# Nanobody edits against a flavodoxin-like domain-containing protein

Target, a flavodoxin-like domain-containing protein: MKIAIRYYTKSGNTRKLAEAIGRAIGVAPEDISNPLTEDVDLLFLGSSVYKAGVDKAVKRFISDLDVKVGKIVNFSSAALISGTYRQVKKLAAARGIAMADEEFHCKGSFHGLFKSHPDTVDLKNAGAFAENVVAGGK

Starting nanobody: QVQLVESGGGLVQAGGSLRLSCAASGIILSINVSAWYRQDPGKQRALVARIFRSGLTAYDDSVKGRFTISRDNAKNTVHLQMNSLKPEDTAVYYCNAVIAETFETYWGQGTQVTVSS

Co-folded model of the target and the binder:
Amino acid sequence: MKIAIRYYTKSGNTRKLAEAIGRAIGVAPEDISNPLTEDVDLLFLGSSVYKAGVDKAVKRFISDLDVKVGKIVNFSSAALISGTYRQVKKLAAARGIAMADEEFHCKGSFHGLFKSHPDTVDLKNAGAFAENVVAGGK
Amino acid sequence: QVQLVESGGGLVQAGGSLRLSCAASGIILSINVSAWYRQDPGKQRALVARIFRSGLTAYDDSVKGRFTISRDNAKNTVHLQMNSLKPEDTAVYYCNAVIAETFETYWGQGTQVTVSS
């Protein structure tokens, strides 16, 4: 099973999640500025949302995928919405890429809201989520 | 830096058992993920079993209920207990480990398992 982790973040919140996931499953996370160079079975894709939606950079990353991706597993941090799952699923569907039903999201700090998030509990939960996805074939 | 050495392979009759061991030496950092892979001639290595730092385990469907992966953190050793062996389990088995802080991946040399009918 080939696994990759890619993330987009402005404030570092989603990088913290990506690093926790990477440590849990033994995969080095990279920013979406680093394209995938080989086919993968699972792509853990992370994005930050501070108000309403995924950044244009995430949309472009998905549209520009030029390798085979078996399934996208979404993770995100957001202050004002419950994560990025539905938006990323729509983008993946436009490319014919499957989305895992399992996803992870948590609060992230934004203009004084949710200071200290993602916190230690959020990071442990992100790691446990990733282990379960890989272990269960989820 | 880290070296993985497998042992415990060999020839066994169908329905028999073997216990593979993988000893890690030269460890400076914690191993986060350990796994066993197997390779048939002319094929790519396939995952057999994985154990995460948390102790969570995962198995390929073809070995579930027959094989058990375990880890002794004090000895830096990973085991694969293989019960109810079938001829189709015949392969070279490889130990694999990923280091938490560096994401460096290490492989053992492989140990042959042969299951006769």

The site on the target spanned two helical stretches, Glu19 to Ile25 and Glu131 to Ala135, with the Gly26 to Pro29 loop and residues near the chain ends. Numbering is sequential along each chain, without an antibody scheme. All structures and binding changes were computed from predicted interfaces, and none was measured. Each mutant was built from and compared with the parent sequence, the best nanobody up to that point.

## Isoleucine 28 to threonine

Ile28, in the nanobody's CDR1, had no lasting contact with the target. Predicted affinity was essentially unchanged, so Ile28 stayed. Threonine made no steady contact either, which probably explained the indifference.

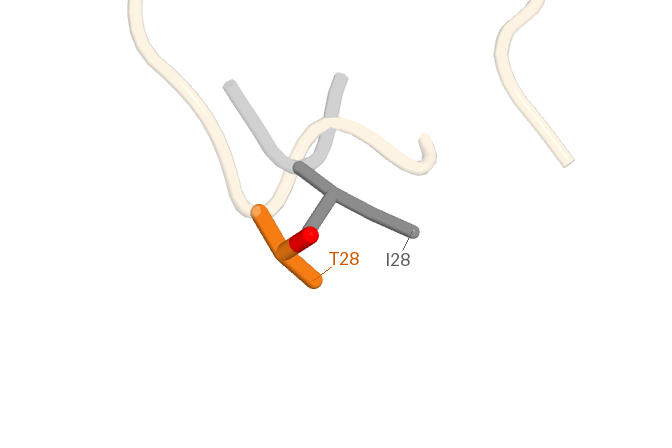
Isoleucine 28 to threonine, with no target residue near enough to draw; close-ups show old side chains in gray, new ones in orange and target residues in blue. The close-ups each come from a single predicted structure, whose polar contacts are dashed; the text counts only contacts that most of the models share.

## Phenylalanine 52 to tyrosine, threonine 57 to isoleucine

In CDR2, Phe52 lay against target Ile25, Glu131, Val134 and Ala135, while Thr57 grazed Ala135. The mutant was far less likely to bind, by the model, and was dropped. It had no reliable placement. Tyrosine's hydroxyl may have suited this largely nonpolar patch poorly, though Ile57 could also have contributed.

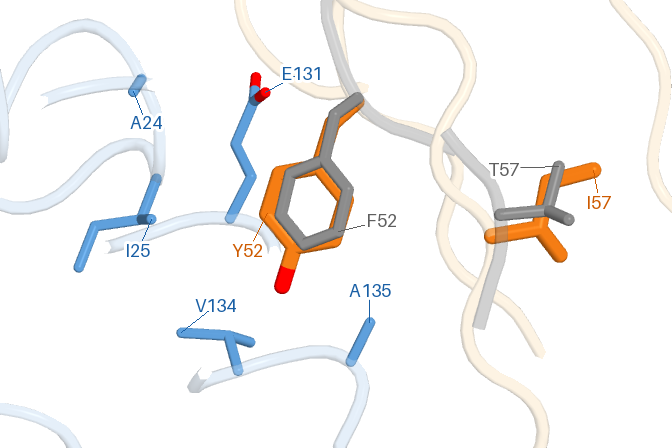
Phenylalanine 52 to tyrosine and threonine 57 to isoleucine, near target Ile25, Glu131, Val134 and Ala135.

## Valine 33 to alanine, leucine 56 to lysine

Val33 in CDR1 touched target Ile25, and Leu56 in CDR2 covered target Glu131, Asn132 and Ala135. The edits were predicted to impair binding and were not kept. The binding geometry became uncertain. Both reduced hydrophobic surface at the interface, a plausible cause.

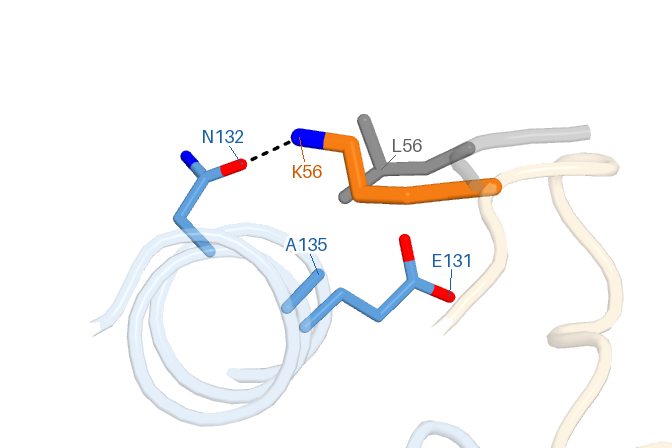
Leucine 56 to lysine, beside target Glu131, Asn132 and Ala135.

## Leucine 56 to alanine, glutamate 101 to serine

Leu56 rested on the target helix carrying Asn132, whereas Glu101 in CDR3 had no regular partner. Predicted affinity decreased sharply, and the parent sequence stood. No convincing pose emerged. Alanine was perhaps too short to cover the helix, although the edits were not separated.

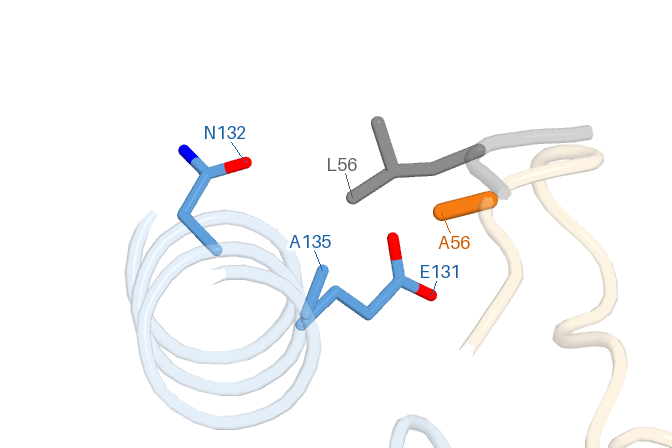
Leucine 56 to alanine, with target Glu131, Asn132 and Ala135.

## Alanine 58 to glycine

Ala58 in CDR2 sat against target Ala135. The mutant performed about as well as the parent sequence in silico and was not adopted. Glycine only brushed Ala135, but nanobody Arg50 gained contact with target Val134, possibly offsetting the lost methyl group.

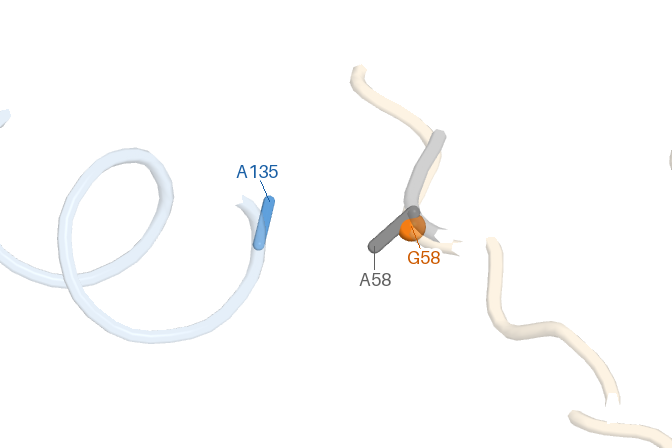
Alanine 58 to glycine, next to target Ala135.

## Asparagine 32 to serine, leucine 56 to arginine

Asn32 in CDR1 hydrogen-bonded to the backbone of target Arg23, and Leu56 touched target Glu131, Asn132 and Ala135. Predicted affinity increased, making this mutant the parent sequence. Ser32 bonded to the target backbone at both Arg23 and Gly26. Arg56 kept leucine's contacts and added a hydrogen bond to Asn132. Either new bond might have helped.

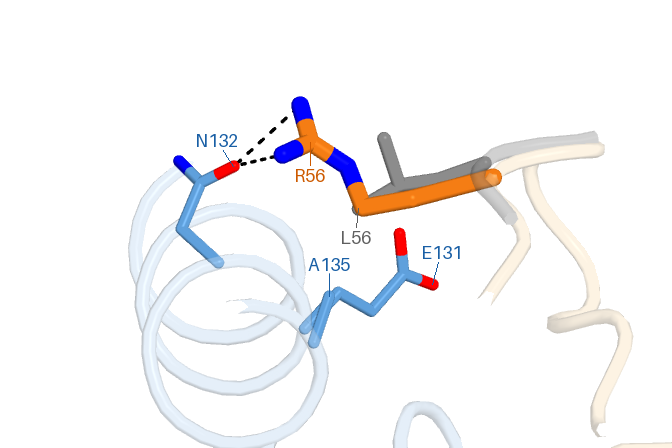
Leucine 56 to arginine, alongside target Glu131, Asn132 and Ala135.

## Serine 32 to threonine, arginine 50 to tyrosine, phenylalanine 103 to leucine

Ser32 made its backbone bonds, and Arg50 in CDR2 skimmed target Val134 and Lys138. Phe103 in CDR3 spread over target Gly22, Arg23 and Val27 to Pro29. The mutant underperformed badly in silico and was discarded. Its position on the target was unresolved. Losing the broad aromatic ring was one plausible cause among three.

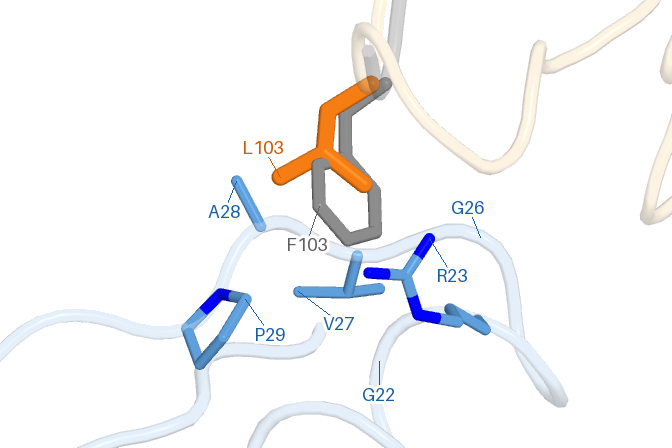
Phenylalanine 103 to leucine, overlaid on the parent sequence's pose, with target Gly22, Arg23 and Gly26 to Pro29.

## Serine 32 to asparagine, phenylalanine 52 to leucine, arginine 56 to leucine

Ser32 bonded to the target's Arg23 and Gly26, Arg56 bonded to its Asn132, and Phe52 bridged its two helices. By the model, this mutant was less likely to bind, so it was set aside. Asn32 and Leu56 made none of those bonds, Leu52 lost target Ile25 and Ala135, and nanobody Ala58 also left Ala135. New backbone hydrogen bonds from nanobody Arg53 and Ser54 to target Glu131 apparently did not compensate.

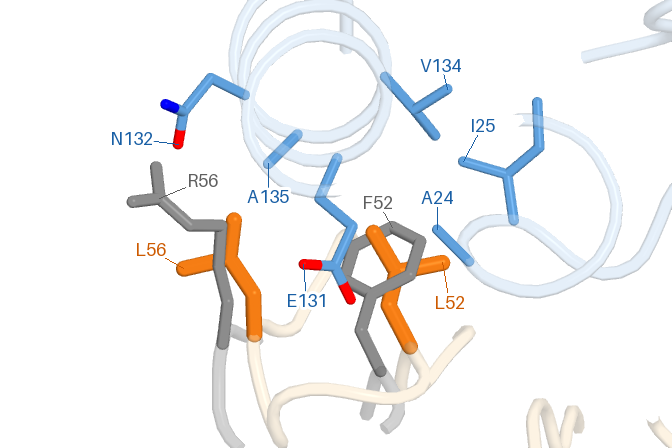
Phenylalanine 52 to leucine and arginine 56 to leucine, near target Ile25, Glu131, Asn132, Val134 and Ala135.

## Valine 33 to histidine, phenylalanine 52 to leucine, tyrosine 59 to tryptophan

Val33 and Phe52 shared target Ile25, and Tyr59 in CDR2 lightly touched target Lys138. The combination underperformed in silico and was not retained. His33 reached target Ile25 and Gly26, but Trp59 found no steady partner and Arg56 lost target Glu131. Nanobody Arg50 and Ser54 gained hydrogen bonds to target Met1 and Glu131, respectively. Leu52 again missed Ile25 and Ala135, suggesting it was too small to span the helices.

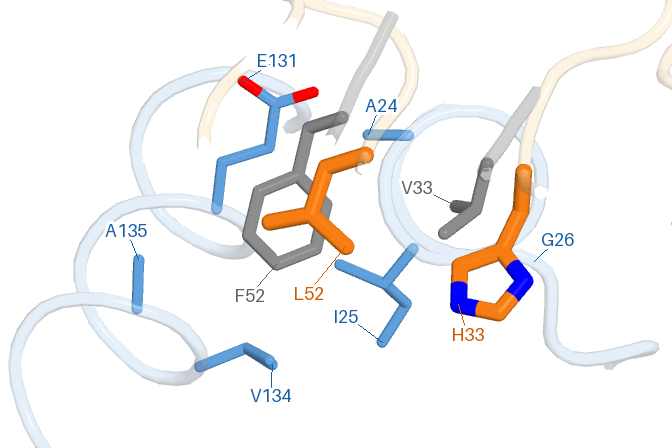
Valine 33 to histidine and phenylalanine 52 to leucine, with target Ile25, Gly26, Glu131, Val134 and Ala135.

## Glutamate 104 to aspartate

Glu104 in CDR3 had no persistent target contact. The edit was predicted to improve binding and entered the parent sequence. The shorter aspartate also lacked a partner, so the contacts did not explain the gain.

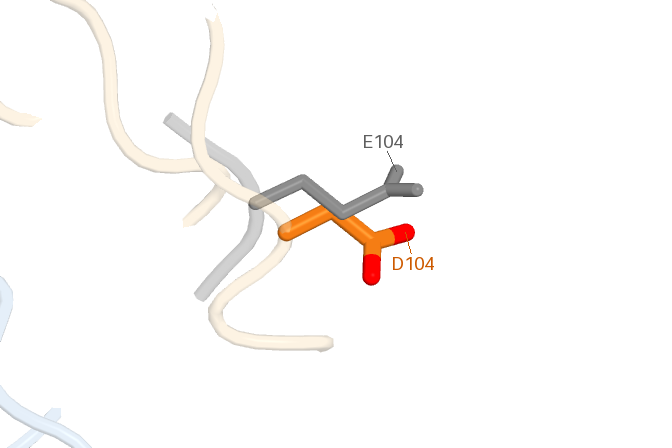
Glutamate 104 to aspartate, with no target residue close enough to show.

## Isoleucine 31 to aspartate, serine 34 to methionine, isoleucine 99 to valine

Neither Ile31 and Ser34 in CDR1 nor Ile99 in CDR3 consistently touched the target. The mutant outperformed the parent sequence in silico and replaced it. The new residues made no steady contacts either, leaving both the cause and the responsible edit unknown.

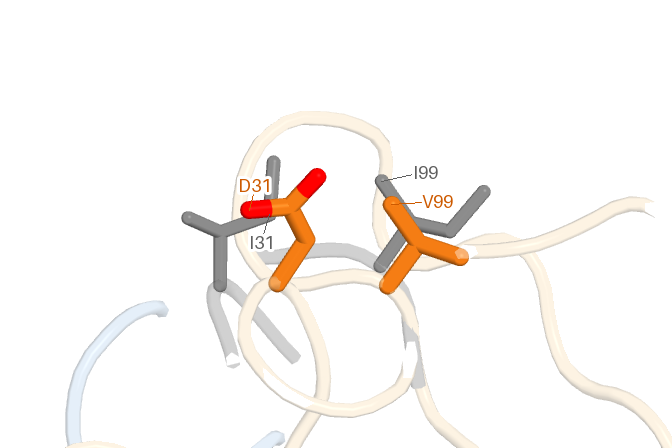
Isoleucine 31 to aspartate and isoleucine 99 to valine, with no target residue in drawing range.

## Valine 33 to tyrosine, valine 98 to threonine, glutamate 101 to glutamine

Val33 now met target Ile25 and Gly26, Val98 in CDR3 also met Gly26, and Glu101 grazed target Arg23. Predicted affinity decreased steeply, and the mutant was rejected. It could not be placed with confidence. Tyrosine's bulk or threonine's polarity may have disturbed the close fit around Gly26.

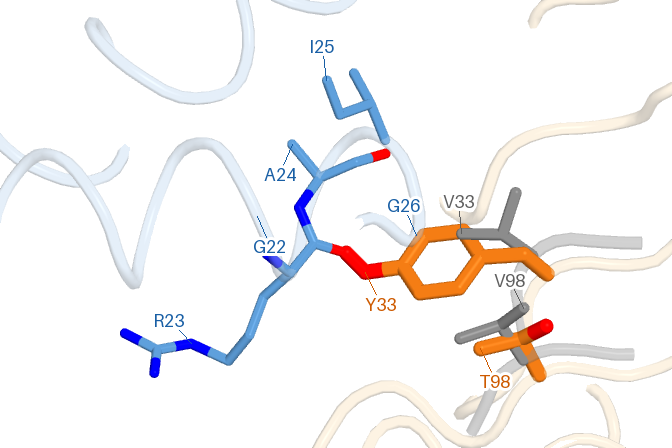
Valine 33 to tyrosine and valine 98 to threonine, facing target Gly22 to Gly26.

## Arginine 53 to histidine, serine 54 to aspartate, alanine 58 to tryptophan

In CDR2, Arg53 sat near the similarly charged target Arg23, Ser54 hydrogen-bonded to target Glu131, and Ala58 touched target Val134 and Ala135. These edits were predicted to impair binding severely and were abandoned. No dependable pose was found. Aspartate may have repelled Glu131, and tryptophan may have crowded the helix, outweighing any relief from removing arginine.

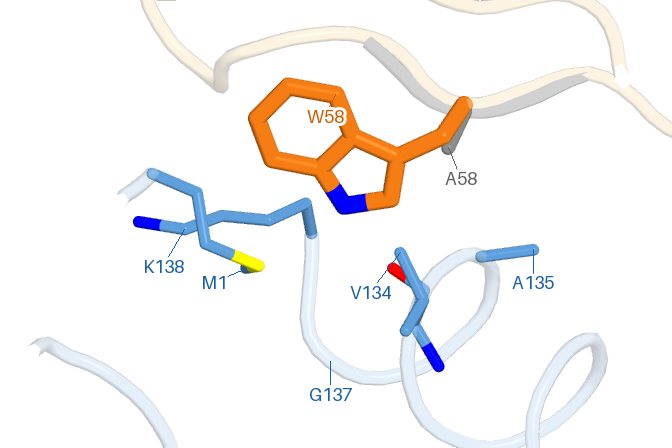
Alanine 58 to tryptophan, superimposed on the parent sequence's pose, with target Met1, Val134, Ala135 and Lys138.

## Valine 98 to serine

Val98 lay against target Gly26. With this edit alone, the nanobody was much less likely to bind, by the model, so valine stayed. Serine still touched Gly26 and even hydrogen-bonded to its backbone. Valine's nonpolar bulk seemingly mattered more than that bond, consistent with the earlier Thr98 mutant.

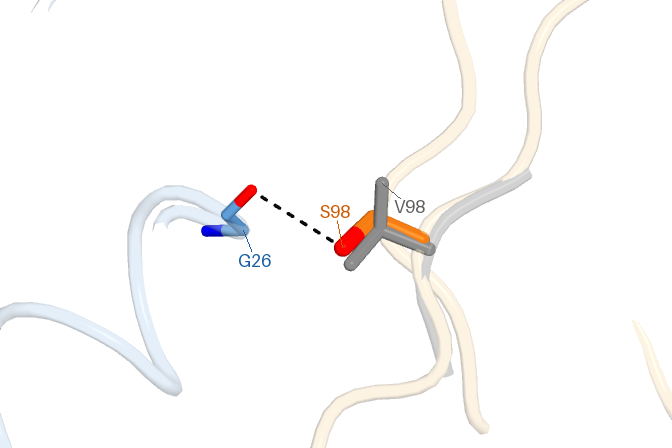
Valine 98 to serine, beside target Gly26.

## Arginine 56 to leucine, threonine 105 to serine

Arg56 bonded to target Asn132 and touched Ala135, while Thr105 in CDR3 had no stable contact. Predicted affinity hardly moved, and the parent sequence was retained. Leu56 covered target Glu131, Asn132 and Ala135, Ser105 remained without a partner, and nanobody Arg53 gained a bond to the backbone of target Arg23. Arginine's hydrogen bond thus appeared dispensable here.

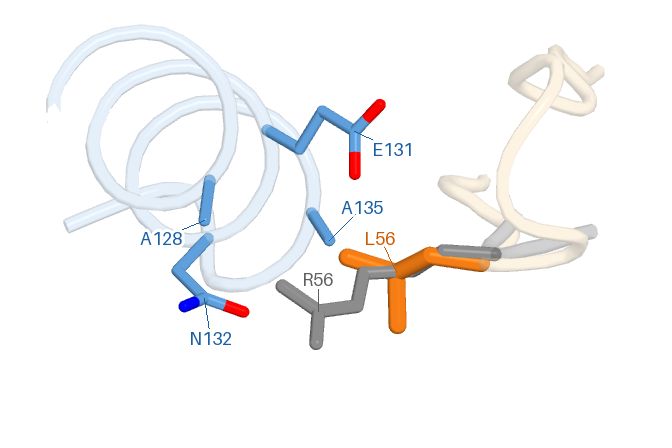
Arginine 56 to leucine, near target Ala128, Glu131, Asn132 and Ala135.

## Phenylalanine 52 to leucine, alanine 100 to proline, phenylalanine 103 to methionine

Phe52 contacted target Ile25, Glu131 and Val134. In CDR3, Ala100 touched target Arg23, and Phe103 covered target Gly22, Arg23 and Val27 to Pro29. The mutant underperformed by a wide margin in silico and was dropped. Its pose was indeterminate. Removing both aromatic rings probably cost packing, and proline may have distorted the loop.

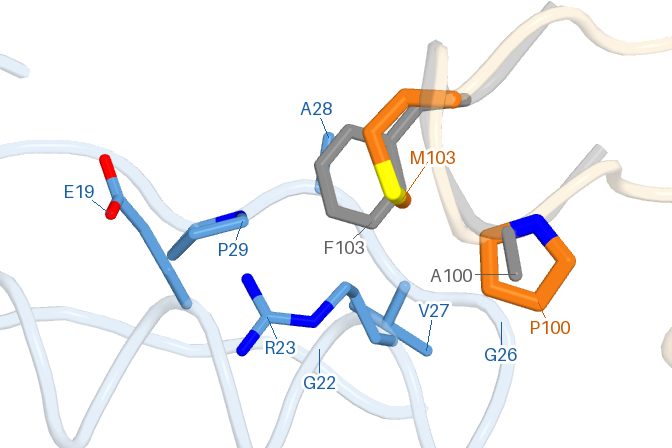
Alanine 100 to proline and phenylalanine 103 to methionine, with target Glu19, Gly22, Arg23 and Gly26 to Pro29.

## The overall best design

Best nanobody sequence: QVQLVESGGGLVQAGGSLRLSCAASGIILSDSVMAWYRQDPGKQRALVARIFRSGRTAYDDSVKGRFTISRDNAKNTVHLQMNSLKPEDTAVYYCNAVVAETFDTYWGQGTQVTVSS

It carried Asp31, Ser32, Met34, Arg56, Val99 and Asp104, and far outperformed the starting nanobody in silico. Its predicted interface was moderately confident and included framework contacts, from Gln44 to target Lys2 and from Leu47 to target Met1.

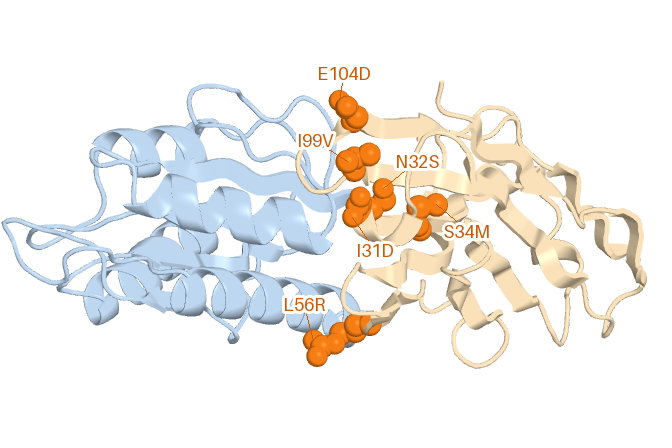
The whole complex, with the target pale blue, the nanobody pale orange and side chains differing from the start as orange spheres.

## What this target wants from a binder

The predictions favored phenylalanine at nanobody position 52, between the target's helices, and at 103, over its Gly22 to Pro29 stretch, although neither was edited alone. They favored compact, nonpolar valines at 33 and 98 against target Ile25 and Gly26, with the clearest evidence at 98.

Along the target's Glu131 to Ala135 helix, the predictions favored a neutral hydrogen-bond donor at nanobody position 54, arginine or leucine at 56, and a small residue at 58. Serine at 32 and edits without direct contacts, notably Asp104, accompanied predicted gains.

The model argued against a polar residue at 98. Less certainly, because these came in combinations, it disfavored replacing either phenylalanine, alanine or lysine at 56, an acid facing target Glu131, and bulky rings at 33 or 58.